Side-chain swaps in a minibinder against a bacterial Activator of Hsp90 ATPase-like protein

A histidine on a loop near the target's N terminus was the landmark of this site, offering both a flat ring to lean on and nitrogens for hydrogen bonds. The target, a bacterial Activator of Hsp90 ATPase-like protein, also presented exposed backbone and a helix bearing tryptophans and aspartates. All structures and outcomes described here were computed, and none was tested in the laboratory.

Target sequence: MRPEPGQVLHFSEDPRITRFVPRTTGHAPEPLVWAVDAARAPDYWFPRECPRAMAWTTPDTTARDRDRILGPGGGDRVHAVEYRWSATLRTVRLWAYRLPADGFRPFGEPVPHAHVTTEEVRPLGPPEPVGDLFALHEEAGIQLRVLPNLWAFWDAVVDSSLGFSGIRLRNAEPRPPVVRDGAGRARSTDRPP

Starting binder, 63 residues: GLTPAQVEALAEEIAEHAEKHKDEDPFGSFDSLSFWLLYLRREHGLTVEEAWAVAREYLREFV

Each trial made one swap in the reference, meaning the best binder up to that point.

The first trial, E8H in the binder's first helix, was predicted to bind better. Glu8 had only grazed target Arg187, and His8 made no lasting contact, so the position itself did not explain the gain. Elsewhere, binder Phe27 and Asp31 gained backbone hydrogen bonds to target Tyr44 and Gly166, respectively, suggesting an indirect effect. His8 was kept.

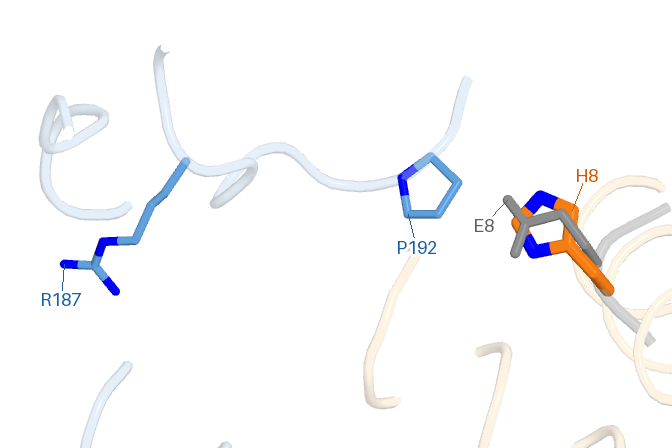
E8H, with the old side chain in gray, the new one in orange, and target Arg187 and Pro192 in blue. Dashes in these pictures mark polar contacts in a single prediction; a bond that most other predictions lack is treated as absent in the text.

E61W, in the third helix, was computed to be strongly favorable. Glu61 had merely brushed target Asp190 and Arg191, whereas Trp61 rested against Pro192. Neighboring binder Arg60 also gained a salt bridge to target Asp155 and contact with Val158. An indole offers a broad face to a proline ring, and this may have steadied the end of the helix. Trp61 joined the reference.

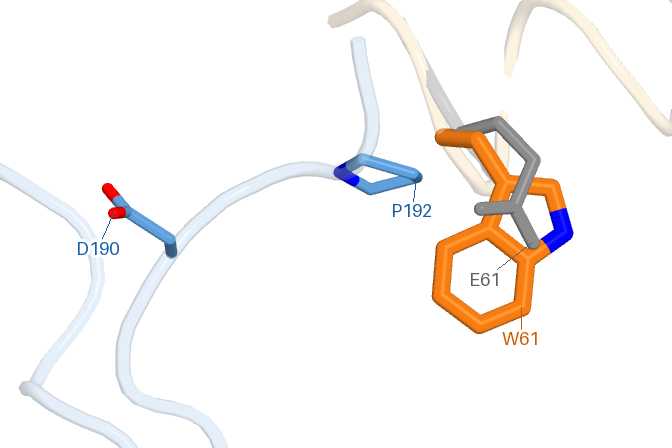
E61W beside target Asp190 and Pro192.

D31E, in the long loop between the first two helices, left predicted binding about the same. Both acids lay against target Gly166 and Leu169 and hydrogen-bonded to the backbone of Arg168 and Leu169. The site apparently accommodated a carboxylate on either length of side chain. Asp31 stayed.

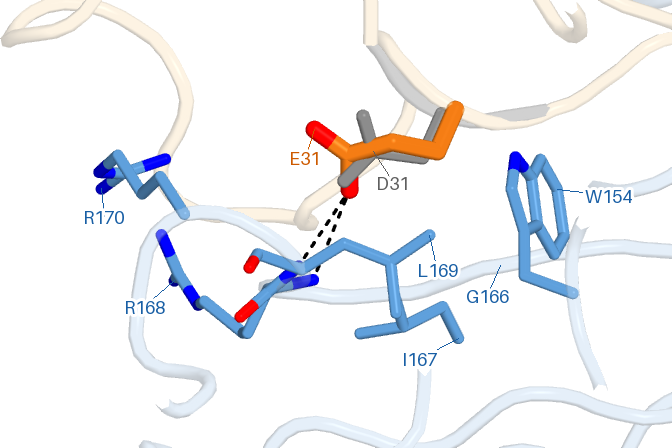
D31E with target Trp154 and the stretch from Gly166 to Arg170.

With S29G, in the same loop, the design was predicted to bind far worse. Ser29 had touched target His27, the landmark histidine, and hydrogen-bonded to His113. Glycine did neither, the binder shifted, and its His17 and Glu24 lost their bonds to target Gly26. The small hydroxyl side chain probably helped position the loop, which glycine would also make more flexible. Ser29 was retained.

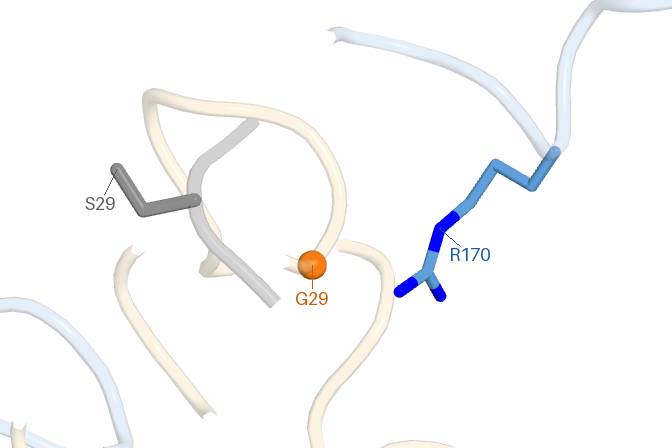
S29G near target Arg170, with the old binder laid onto the new pose.

W61Q was computed to be unfavorable. Glutamine found no stable partner where tryptophan had met target Pro192, and binder Arg60 no longer packed against target Asp155. Since glutamate had also fared worse here, the advantage seemed to lie in the aromatic surface, beyond any removal of negative charge. The reference kept Trp61.

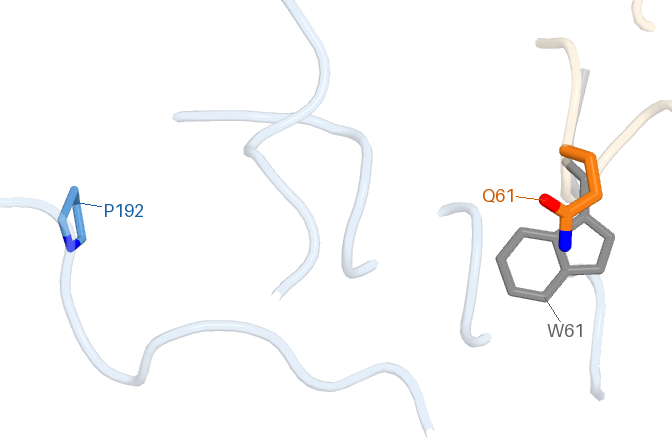
W61Q next to target Pro192.

The loop swap F30G was predicted to bind much worse and was discarded. Phe30 had covered target Gly26 and His27, and glycine had nothing to put in its place. Binder Glu24, Asp25 and Phe27 also lost backbone hydrogen bonds to the target, suggesting that the ring supported the surrounding loop as well.

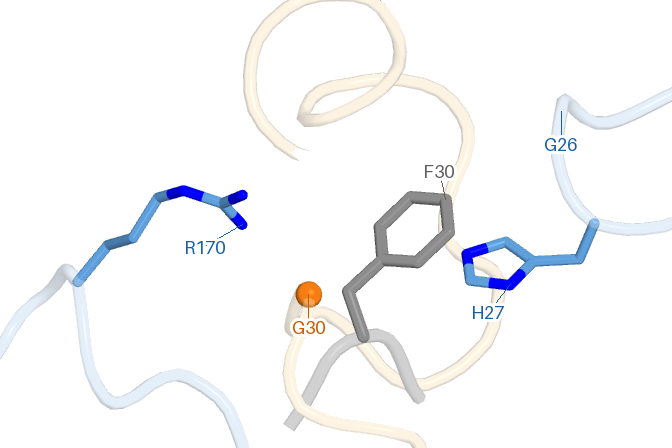
F30G with target Gly26, His27 and Arg170.

L33P, at the start of the second helix, was computed to be favorable. Leu33 had touched target Phe164, while Pro33 reached both Phe164 and Ser165. Binder Trp52 also settled against Phe164, and Trp61 against target Ser188. Proline disrupts the middle of a helix but often suits its first turn, where it may have fixed the backbone in a shape that fitted the target strand. Pro33 was carried forward.

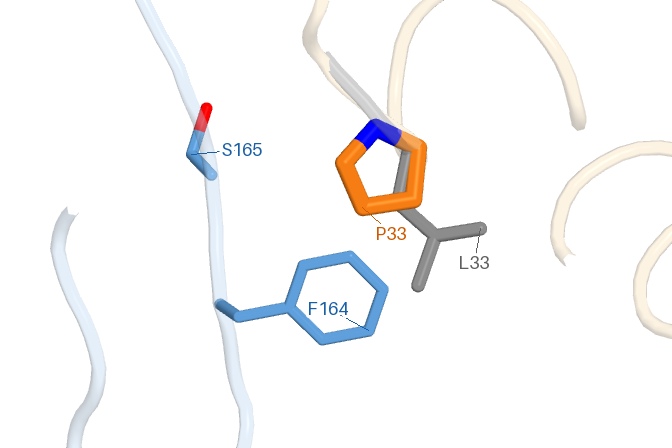
L33P beside target Phe164 and Ser165.

L37M, a turn further along, was neutral in the predictions. Both side chains leaned on target Glu109, and a new contact between binder Phe35 and target His113 made no evident difference. Either medium-sized nonpolar residue seemed adequate, and Leu37 remained.

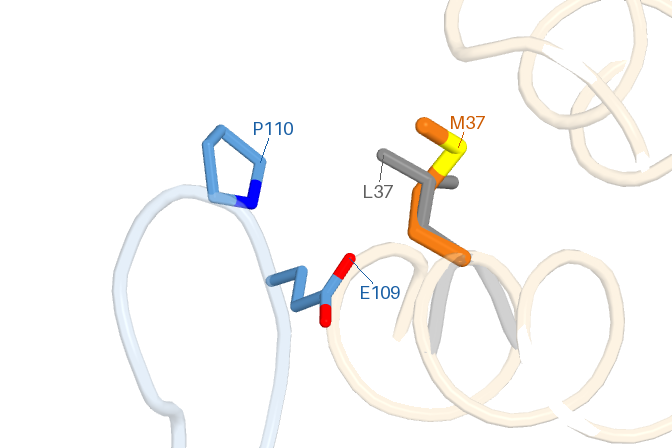
L37M alongside target Glu109 and Pro110.

S32Q, at the end of the long loop, was predicted to bind about as well as the reference. Ser32 had hydrogen-bonded to target His113. The longer glutamine bonded to Tyr44 and Ser165 instead, while touching His113 and Ile167. A wider reach brought no net gain, perhaps because ordering and burying a flexible polar group carries a cost. The swap was not kept.

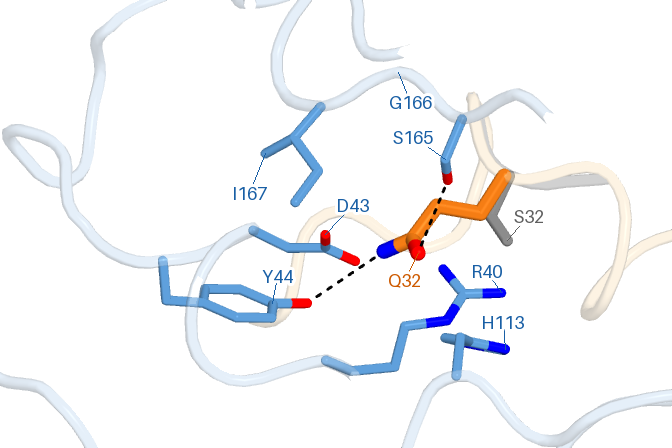
S32Q among target residues including Tyr44, His113, Ser165 and Ile167.

R60N, in the third helix, was computed to be strongly unfavorable. Arg60 had formed salt bridges with target Asp155 and Asp159 and lain against Val158, despite the like charge of target Arg175 nearby. The variant could not be placed reliably on the target, so its contacts were unknown. Short, neutral asparagine presumably lacked the reach and charge to engage this acidic helix. Arg60 stayed.

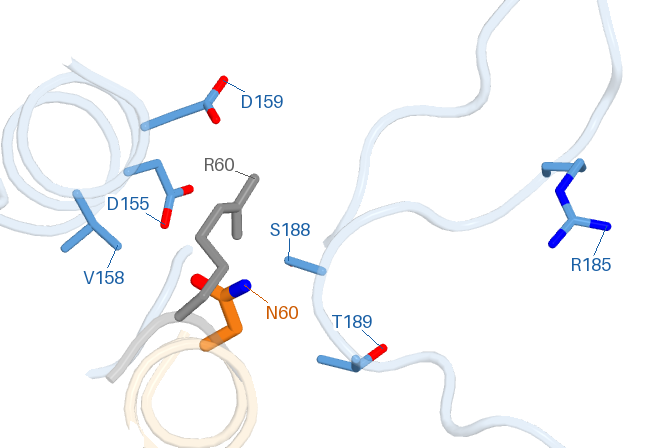
R60N with target residues including Asp155, Val158 and Asp159.

E24D, early in the long loop, made little difference to predicted binding. Aspartate preserved the contact with target Thr25 and the backbone pairing with Gly26, and added a hydrogen bond to that glycine's backbone. Contacts made through the main chain can survive a shorter side chain, which may explain the tolerance. Glu24 was retained.

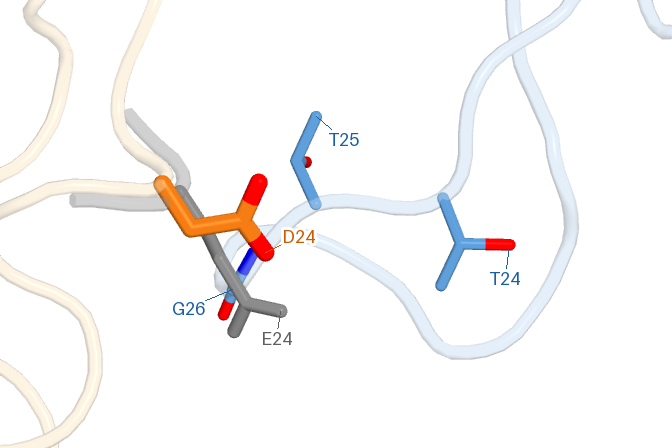
E24D beside target Thr24, Thr25 and Gly26.

At the binder's C terminus, V63Y was predicted to bind far worse. Like valine, tyrosine touched target Trp151 and Leu169, but the backbone bond to Arg191 disappeared. Binder Arg60 also lost its hold on target Asp155 and Val158. Fitting the large, rigid ring may have displaced the end of the third helix, and the swap was dropped.

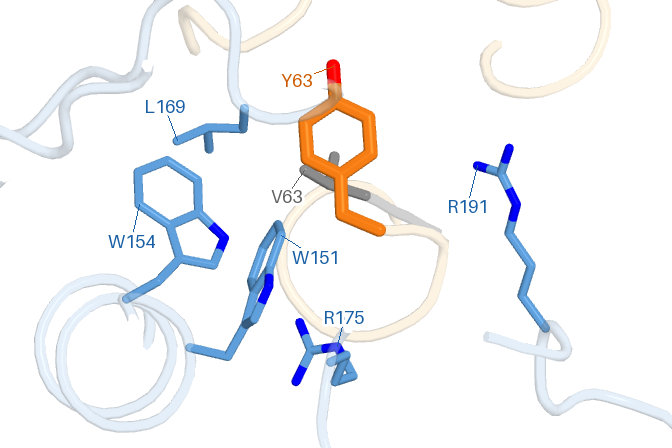
V63Y with target Trp151, Trp154, Leu169, Arg175 and Arg191.

V63D was computed to be unfavorable. Asp63 left valine's nonpolar partners, target Trp151 and Leu169, and lay against Arg175. Binder Phe62 moved onto the vacated patch, while Arg60 again lost target Asp155 and Val158. A carboxylate probably suited that greasy surface poorly, with the phenylalanine perhaps compensating in part. Val63 remained.

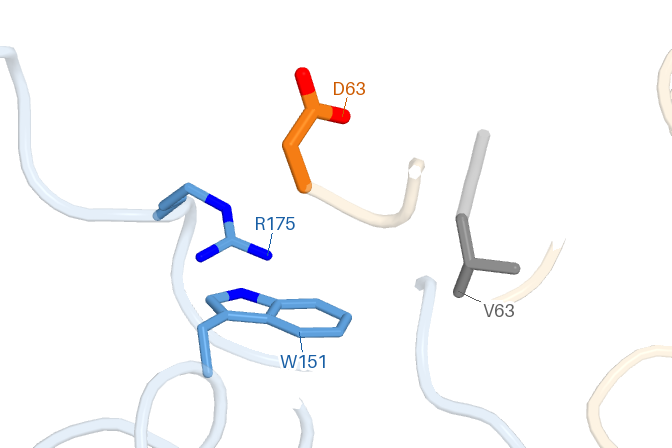
V63D near target Trp151 and Arg175, with the old binder laid onto the new pose.

Back in the second helix, P33F was predicted to bind much worse. Phenylalanine kept the contact with target Phe164 but not Ser165, and the Trp52 and Trp61 contacts that had arrived with proline vanished from the binder. Its bulk may have crowded the site, on top of the loss of proline's rigidity. The reference was unchanged.

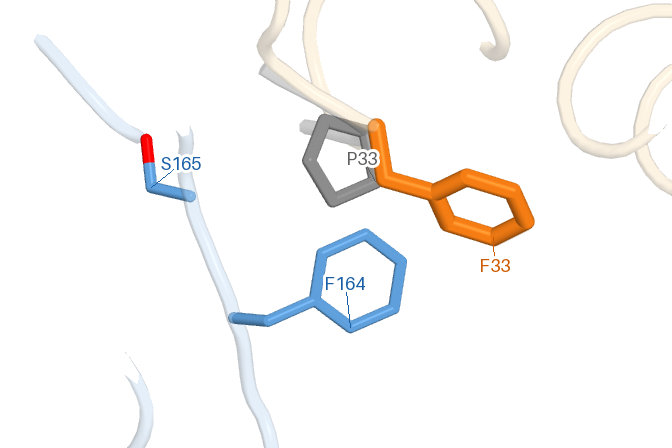
P33F next to target Phe164 and Ser165.

For V63M, computed binding was essentially level with the reference. Methionine held on to target Trp151 and Leu169 and reached Trp154, although the backbone bond to Arg191 was lost. Unlike tyrosine and aspartate, it left binder Arg60's contacts intact, suggesting that a flexible nonpolar chain could fit without disturbing the helix. Valine was kept.

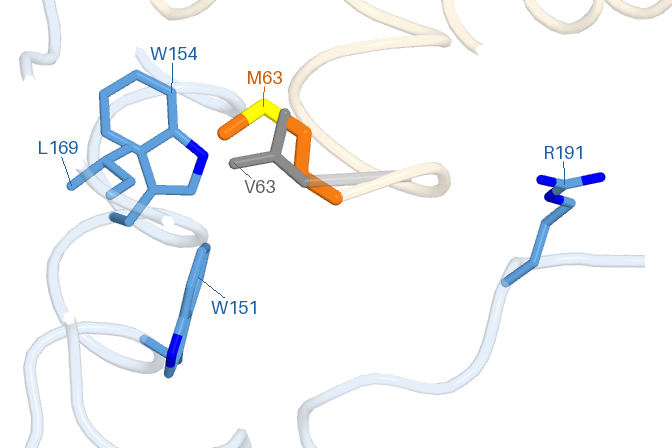
V63M among target Trp151, Trp154, Leu169 and Arg191.

D25A, in the long loop, was computed to be unfavorable and was set aside. Asp25 had touched and hydrogen-bonded to target His27, with its backbone bonded to Arg168. Alanine maintained none of this, and binder Glu24, Pro26 and Phe27 lost backbone bonds too. Pairing the carboxylate with the histidine probably helped align this whole stretch.

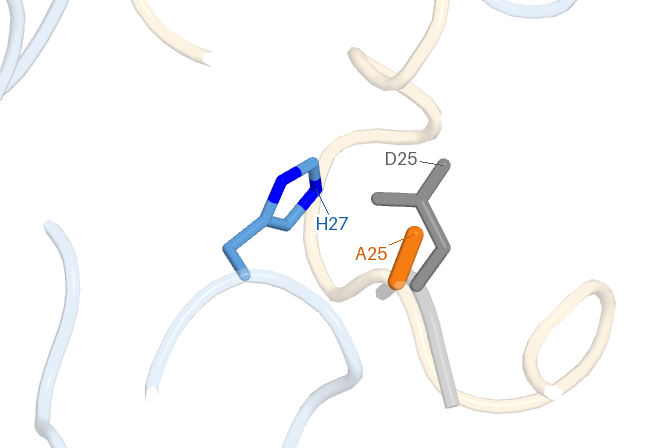
D25A beside target His27.

L38N, in the second helix, was predicted to bind about equally well. Leu38 had spanned target Phe107, Gly108 and Glu109, whereas asparagine gave up Phe107 and hydrogen-bonded to Glu109. The polar gain may have offset the nonpolar loss. Leu38 stayed in the reference.

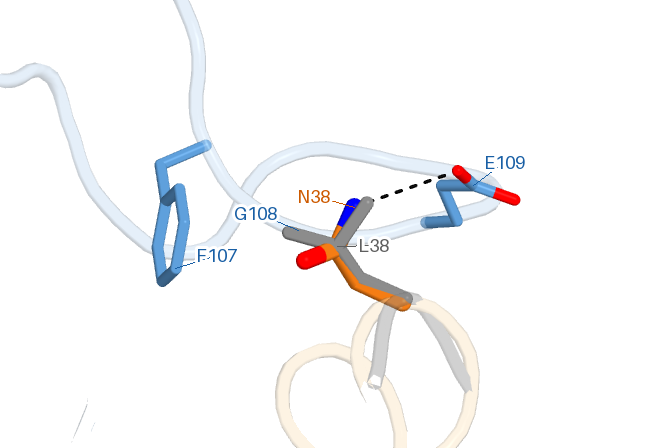
L38N with target Phe107, Gly108 and Glu109.

P33V was predicted to bind worse and was not adopted. Valine touched target Phe164 but missed Ser165, as leucine and phenylalanine had. Because valine is close to proline in size, the preference seemed to reflect proline's ring shape and constrained backbone more than compactness alone.

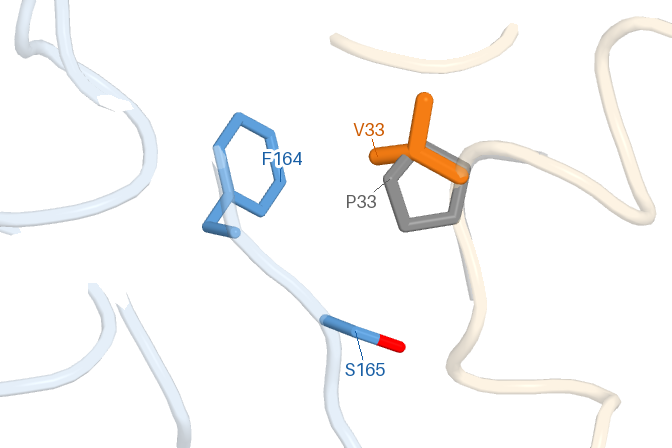
P33V alongside target Phe164 and Ser165.

The best design overall combined E8H, E61W and L33P. It was predicted to bind far better than the start, with a confidently modelled interface.

Final sequence: GLTPAQVHALAEEIAEHAEKHKDEDPFGSFDSPSFWLLYLRREHGLTVEEAWAVAREYLRWFV

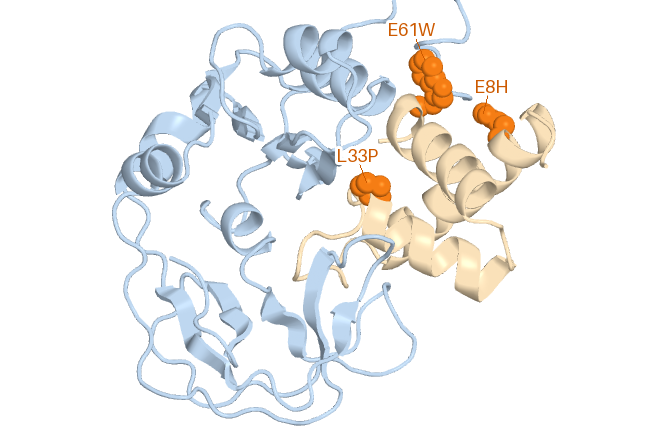
The whole final complex, with the target in pale blue, the binder in pale orange, and the side chains that differ from the start as orange spheres.

Taken together, the predictions favored a binder with a well-supported loop against target His27, using an acid at position 25, a small hydrogen-bonding serine at 29 and an aromatic ring at 30. They favored proline at binder position 33, facing target Phe164 and Ser165. At the binder's C-terminal end they preferred arginine at 60 for target Asp155 and Asp159, tryptophan at 61 for the target's tail, and valine or methionine at 63 for target Trp151 and Leu169. Histidine at binder position 8 was also favored, though without a direct contact to explain it.

Binder positions 24, 31, 32, 37 and 38 tolerated the alternatives tried, even when hydrogen bonds changed. The predictions argued against trimming positions 25, 29 or 30 to alanine or glycine, exchanging Pro33 for another nonpolar residue, replacing Arg60 or Trp61 with a neutral amide, and placing a bulky ring or a negative charge at position 63.